Q: Which surface of bacterial ribulose-phosphate 3-epimerase does this nanobody cover?

Target: MSREADRLILSPSTLAADFGNLAAEVRRLEEAGADWIHFDVMDGHFVEAITYGPMVLEAVRPVTSLPFDAHLMVDNPQRHIMAFAKAGAQWITVHLEVAADAAALARQIHEAGCKAGISLNPDTPVRWLEPILPAFDLALVMSVFAGRGGQRFIPASLGRVREVRAMLERAGHDALIAVDGGIDGAIARELWRAGARVIVAGSFVFGHPGGPAAALAELRAAADEPQE

Starting nanobody: QVQLVESGGGLVQAGGSLRLSCAASRRISSLLSMAWFRQAPGKEREFVAKIYWKPGLATYGDSVKGRFTISRDKGKNTVYLQMDSLKPEDTAVYYCAARRRYSPTDEEDEYDYWGQGTQVTVSS

Computed backbone of the complex, before any changes:
Amino acid sequence: MSREADRLILSPSTLAADFGNLAAEVRRLEEAGADWIHFDVMDGHFVEAITYGPMVLEAVRPVTSLPFDAHLMVDNPQRHIMAFAKAGAQWITVHLEVAADAAALARQIHEAGCKAGISLNPDTPVRWLEPILPAFDLALVMSVFAGRGGQRFIPASLGRVREVRAMLERAGHDALIAVDGGIDGAIARELWRAGARVIVAGSFVFGHPGGPAAALAELRAAADEPQE
Amino acid sequence: QVQLVESGGGLVQAGGSLRLSCAASRRISSLLSMAWFRQAPGKEREFVAKIYWKPGLATYGDSVKGRFTISRDKGKNTVYLQMDSLKPEDTAVYYCAARRRYSPTDEEDEYDYWGQGTQVTVSS
Repeated sequence: MSREADRLILSPSTLAADFGNLAAEVRRLEEAGADWIHFDVMDGHFVEAITYGPMVLEAVRPVTSLPFDAHLMVDNPQRHIMAFAKAGAQWITVHLEVAADAAALARQIHEAGCKAGISLNPDTPVRWLEPILPAFDLALVMSVFAGRGGQRFIPASLGRVREVRAMLERAGHDALIAVDGGIDGAIARELWRAGARVIVAGSFVFGHPGGPAAALAELRAAADEPQE
Repeated sequence: QVQLVESGGGLVQAGGSLRLSCAASRRISSLLSMAWFRQAPGKEREFVAKIYWKPGLATYGDSVKGRFTISRDKGKNTVYLQMDSLKPEDTAVYYCAARRRYSPTDEEDEYDYWGQGTQVTVSS
């Protein structure tokens, strides 16, 4: 019950993977100790880049039993939720900046059999989450701007994680806080202390000199420190 | 093509209020946000406020926080700027703008559609 709240969940981003070998990359992440597999879905409308759709998740679904964590950086998320659920996503996260009715999106995700996440960019005021946060199972605090990989961690994100934690406590609502962008082992420790429990990392994992297993071990060691 | 048409500009005394409107000629597909910019004589265009279209969430430039309020009416394809406690330094041409794509900056080149502007003059 509290075990998931008391441990770090590692969700490596496939955005940094070799797309010509994605099935092998997903197997490698599982063997390396990943907890989830993170898919950054970009539509060329909400963000400039176009990445991949539910066909890609469906193609790699058979290679692992790990949860698929779909991050929808798309301008019409309501049109895509069922397709990603059918493709094998367990977590579907949508962006507050395009959510006409965030609670309705959460209900749609739940009706599709998935856990619901809500995300916001670093320049979107965190206070906008508070009225809708009880509808969601996860809040994704972007620590880089949506739409590109390889960005540096934005230090103000630590305070934003603490704000979301305080909101959850005030509401008596039990949800995960996830962070995505520019995270290494030292930053993961600070995020753990602030209340983050899901770490999304791409280039740190795939670019690590010791390989993905060493990268994930380094991130997981962040939770060996006593929470302050 | 989508046209943005500003209205509501005029002359007002310092401390006064003014409300600007900007109507889009048709719904903008995949609209992310609408914004107000302003340009004083001899200066570059500066960001004033934006509103994320679907959720109605607003952000403001530092010089106008607490005095200006941006809002929208989705049914009328219209964005508003309520300007209170006006100062002579608020004198400028005010431009309505719209964009479809997220960007970390509010630079004028990140906006896809522009109005022709409306003059606001605040007398001392």

A: Mostly loops, including the target's Gly44 to Glu48, Leu96 to Ala100, Asp123 and Phe145, plus helical Trp128. Numbering is sequential along each chain, not by an antibody scheme. All structures and outcomes here are computed, not measured.

Q: What does K54F+L57F do in CDR2?

A: It ranks far lower than the start. The binder's Lys54 hydrogen-bonds to target Asn76 and the Asp75 backbone, and lies against Val98 and Ala100. Phenylalanine cannot make those bonds and keeps only Ala100. Binder Phe57 still meets target Leu96 and Trp128, so position 54 is the likelier problem.

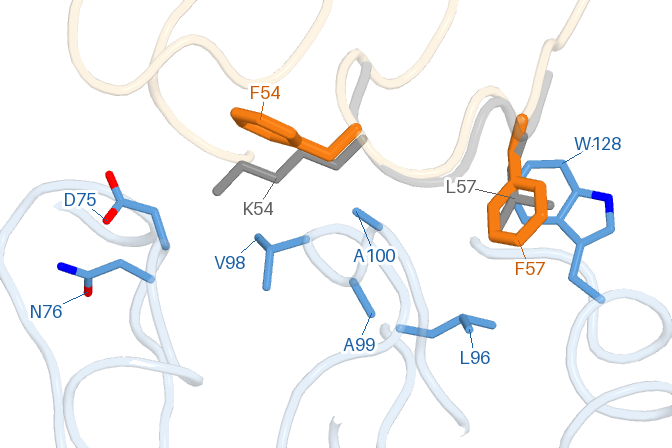
K54F+L57F near target Asp75, Asn76, Leu96 and Trp128, with old side chains gray, new ones orange and target residues blue. The close-ups each come from a single predicted structure, whose polar contacts are dashed; a bond that most other predictions lack is treated as absent in the text.

Q: And L32F+Y102L?

A: It underperforms badly in silico. In the binder, CDR1's Leu32 and CDR3's Tyr102 both rest on target Phe46, and Tyr102 also hydrogen-bonds to Asp123. The mutant has no reliable modelled placement, so its contacts cannot explain the result.

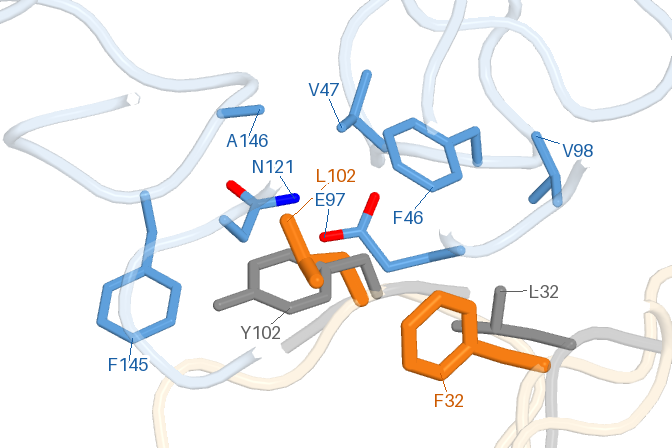
L32F+Y102L near target Phe46, Asn121 and Phe145.

Q: How does L57I+A58Y fare?

A: It is predicted to be beneficial and becomes the running best. Binder Ile57 keeps leucine's contacts with target Leu96 and Trp128. Tyr58 settles against that tryptophan, which alanine only grazed. Added aromatic packing may help, though the mutations are not separated.

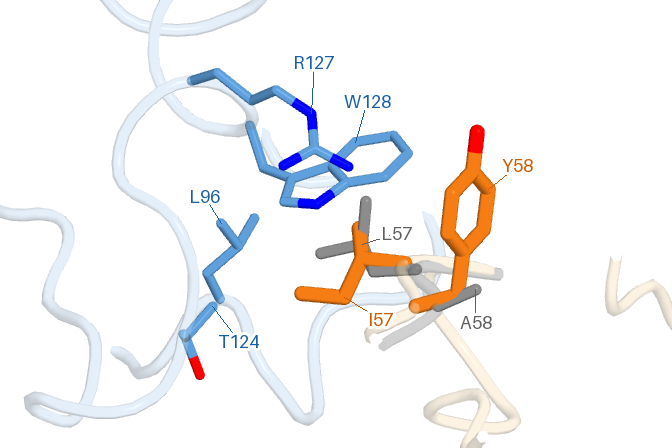
L57I+A58Y near target Leu96, Arg127 and Trp128.

Q: What about T59K+P104Y?

A: Affinity is expected to fall sharply. Binder Thr59 sits against target Pro125, while lysine gives that up and merely brushes Asp123. Binder Tyr104 touches target Phe145 as proline did. Lost packing or lost loop rigidity could be responsible.

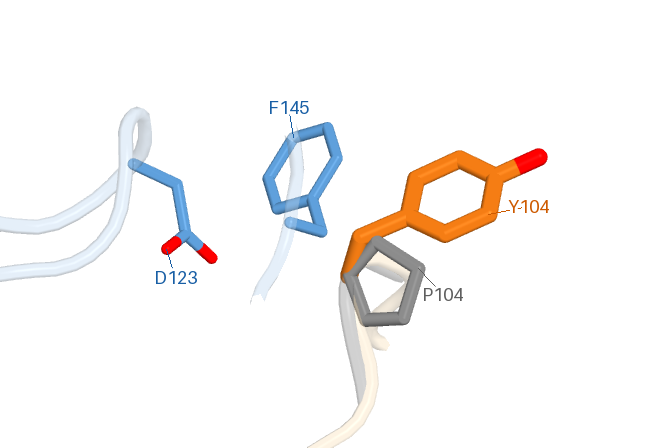
P104Y near target Asp123 and Phe145.

Q: What follows from L32V+Y102N?

A: It ranks far below the running best. The binder's shorter Val32 scarcely reaches target Phe46. Binder Asn102 keeps its Phe46 contacts and hydrogen-bonds to Asn121, but loses tyrosine's contacts with Asp123 and Phe145. Less hydrophobic cover around Phe46 is a plausible cause.

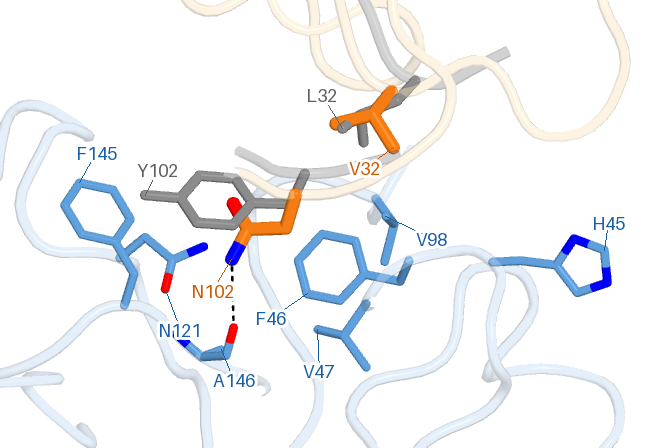
L32V+Y102N near target His45, Phe46 and Asn121.

Q: And S103G+E110K in CDR3?

A: This pair outperforms the running best in silico and is carried forward. Binder position 103 only skims target Asp123, and 110 has no lasting contact, before or after. Elsewhere, the backbones of binder Tyr58 and Thr105 gain hydrogen bonds to target Trp128 and Asp123, respectively, and binder Pro104 reaches target Arg148. Glycine may let the loop settle differently, but either mutation could contribute.

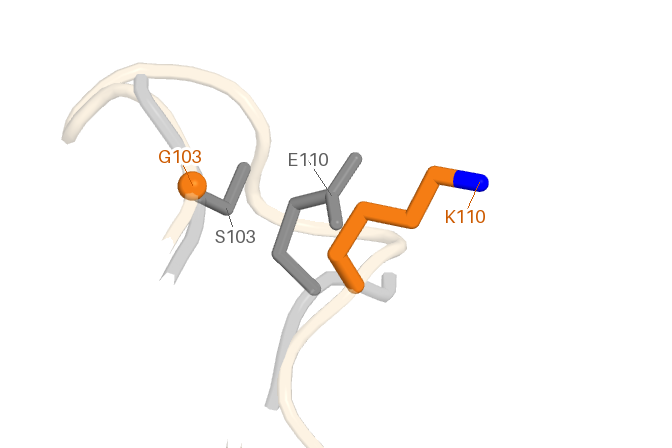
S103G+E110K, with no target residue close enough to draw.

Q: What happens with I57S+G103H?

A: The pair is predicted to be strongly deleterious. Binder Ser57 keeps target Trp128 but loses Leu96, as suits a smaller, polar side chain. Binder His103 adds no real contact. The previous trial's gains vanish, and binder Asp106 approaches the like-charged target Asp123.

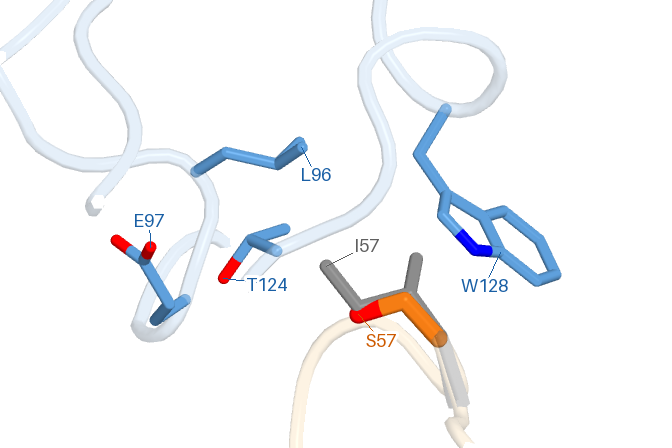
I57S near target Leu96 and Trp128.

Q: How about S30R+R100G?

A: It ranks lower. Binder Ser30 only grazes target His45 and Asp75 in the running best, whereas arginine hydrogen-bonds to the first and forms a salt bridge with the second. Binder position 100 loses a faint touch on His45. However, binder Tyr102 loses its packing and backbone bond with target Phe46, which may outweigh the gains.

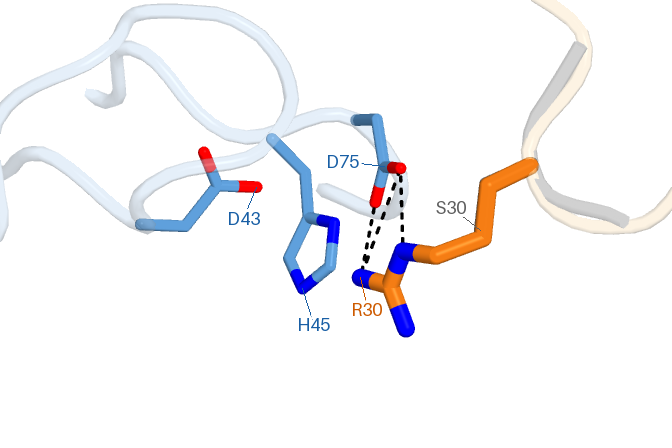
S30R near target His45 and Asp75.

Q: What does T59L+Y102L do?

A: It is expected to enhance affinity and becomes the running best. Binder Leu59 offers target Pro125 a more hydrophobic partner than threonine. Binder Leu102 keeps the Phe46 backbone bond and packs against target Phe46, Glu97 and Asn121, giving up Asp123 and Phe145. The salt bridge from binder Lys50 to Asp123 also goes. Y102L appeared earlier with L32F, so its effect may depend on its neighbors.

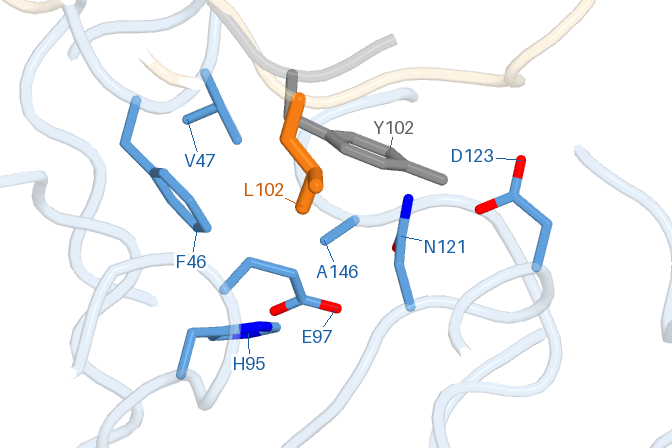
Y102L near target Phe46, Glu97 and Asn121.

Q: And Y58D+E107D?

A: It underperforms in silico. Binder Asp58 gains a salt bridge to target Arg127 but surrenders tyrosine's packing and backbone bond with Trp128. Binder Glu107 pairs with target Arg148, and aspartate, a carbon shorter, apparently cannot reach.

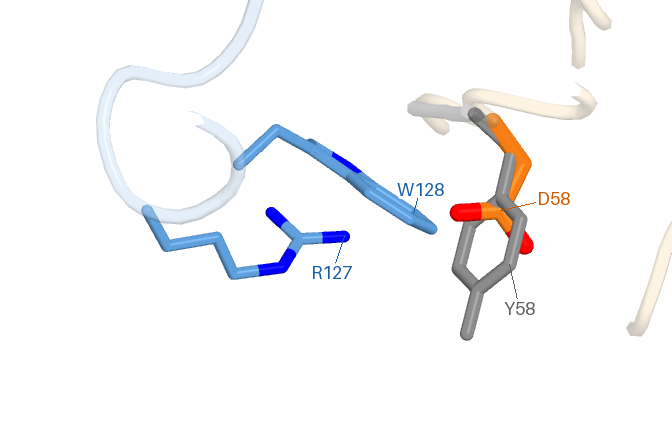
Y58D near target Arg127 and Trp128.

Q: What comes of P104D+E107Y?

A: A large drop in affinity is predicted. Uncharged binder Tyr107 loses the salt bridge to target Arg148. Binder Asp104 still touches target Phe145, but a carboxylate is probably a poorer partner for that ring than proline.

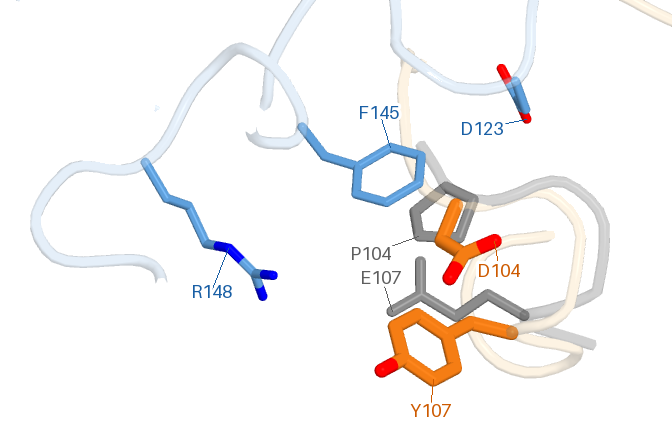
P104D+E107Y near target Asp123, Phe145 and Arg148.

Q: How does L32F+Y58A compare?

A: It ranks much lower. Binder Phe32 keeps target Phe46 and trades Glu97 for His45, Asp75 and Val98, while binder Ser30 loses its hydrogen bond to Asp75, perhaps through crowding. Binder Ala58 loses the grip on target Trp128, again suggesting that the tyrosine matters.

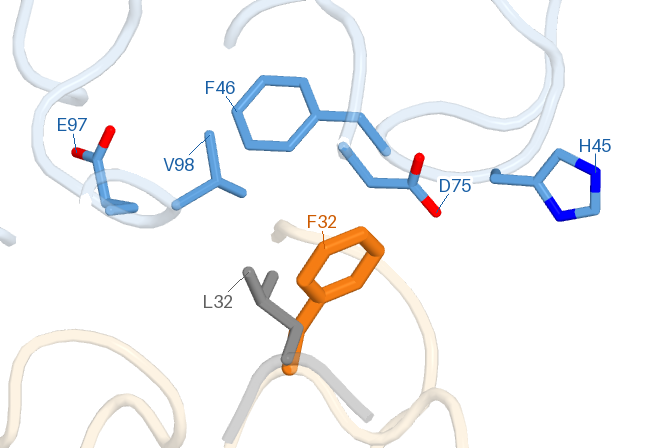
L32F near target His45, Phe46, Asp75 and Val98.

Q: What about P55I+T105Q?

A: This is predicted to be markedly deleterious. Binder Pro55 lies on target Glu97 and Val98. Isoleucine keeps Glu97 but shifts to Ala99 and Ala100, and binder Lys54 also loses Val98. Binder Gln105 drops threonine's backbone and side-chain bonds to target Asp123. Both loops may need their compact residues.

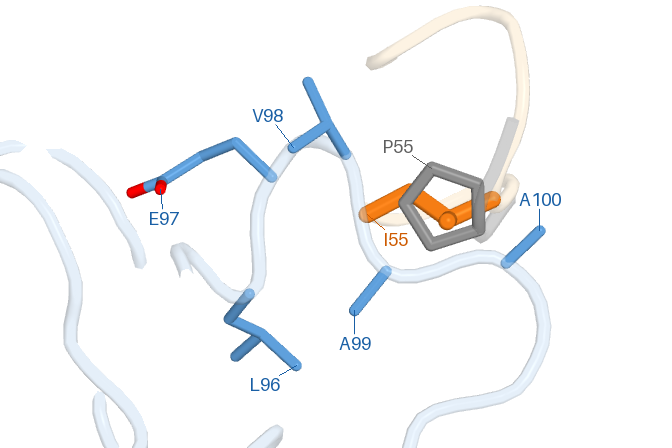
P55I near target Glu97, Val98, Ala99 and Ala100.

Q: And L32F+L102Y?

A: It underperforms the running best in silico. Binder Phe32 adds target Val98 to leucine's contacts, and binder Tyr102 trades target Glu97 for Asp123 and Phe145. Binder Arg101 loses target Val47, but the contacts offer no clear explanation. Every trial containing Phe32 ranks lower, though none isolates it.

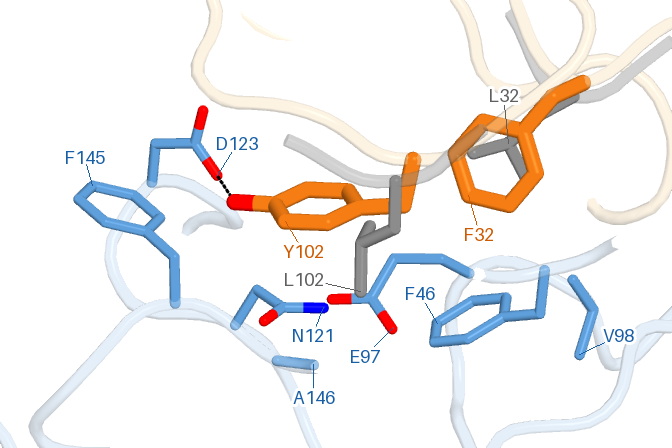
L32F+L102Y near target Phe46, Val98, Asp123 and Phe145.

Q: What does P55L+L102Y do?

A: It is expected to reduce affinity substantially. Binder Tyr102 makes the same trade as before. Binder Leu55 leaves target Glu97 and Val98 for Leu96, Ala99 and Ala100. The binder's Ser30, Leu32 and Lys54 lose target Asp75, Glu97 and Val98, respectively. As with isoleucine, removing proline may unsettle CDR2.

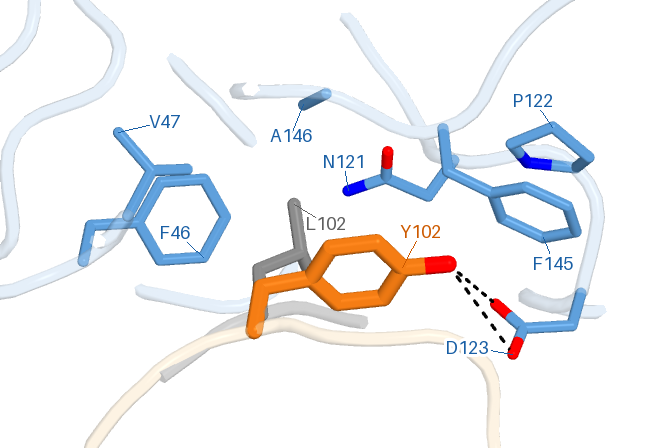
L102Y near target Phe46, Asn121, Asp123 and Phe145.

Q: Which design is best overall?

A: The one combining L57I+A58Y, S103G+E110K and T59L+Y102L. It ranks far higher than the start, with a confidently predicted interface.

Its sequence: QVQLVESGGGLVQAGGSLRLSCAASRRISSLLSMAWFRQAPGKEREFVAKIYWKPGIYLYGDSVKGRFTISRDKGKNTVYLQMDSLKPEDTAVYYCAARRRLGPTDEEDKYDYWGQGTQVTVSS

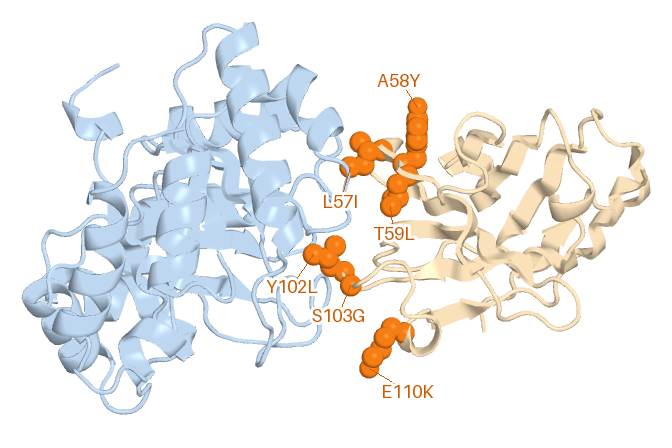
The final complex, with the target pale blue, the binder pale orange and side chains that differ from the start as orange spheres.

Q: What does this target want from a binder?

A: The predictions favor hydrophobic cover at two patches, with the caveat that mutations come in pairs. Around target Phe46, they favor binder Leu32 and a leucine, or possibly tyrosine, at 102 that keeps the backbone bond. Across target Leu96, Pro125 and Trp128, they favor aliphatic side chains at binder 57 and 59 and an aromatic at 58.

They also favor polar anchors: binder Lys54 at the target's Asp75 backbone, Thr105 at Asp123 and Glu107 at Arg148. Binder Pro55, Gly103 and Pro104 probably help shape the loops.

The predictions argue against enlarging or shrinking binder Leu32, replacing those prolines, putting small polar residues at 57 or 102, and giving up packing for a new salt bridge.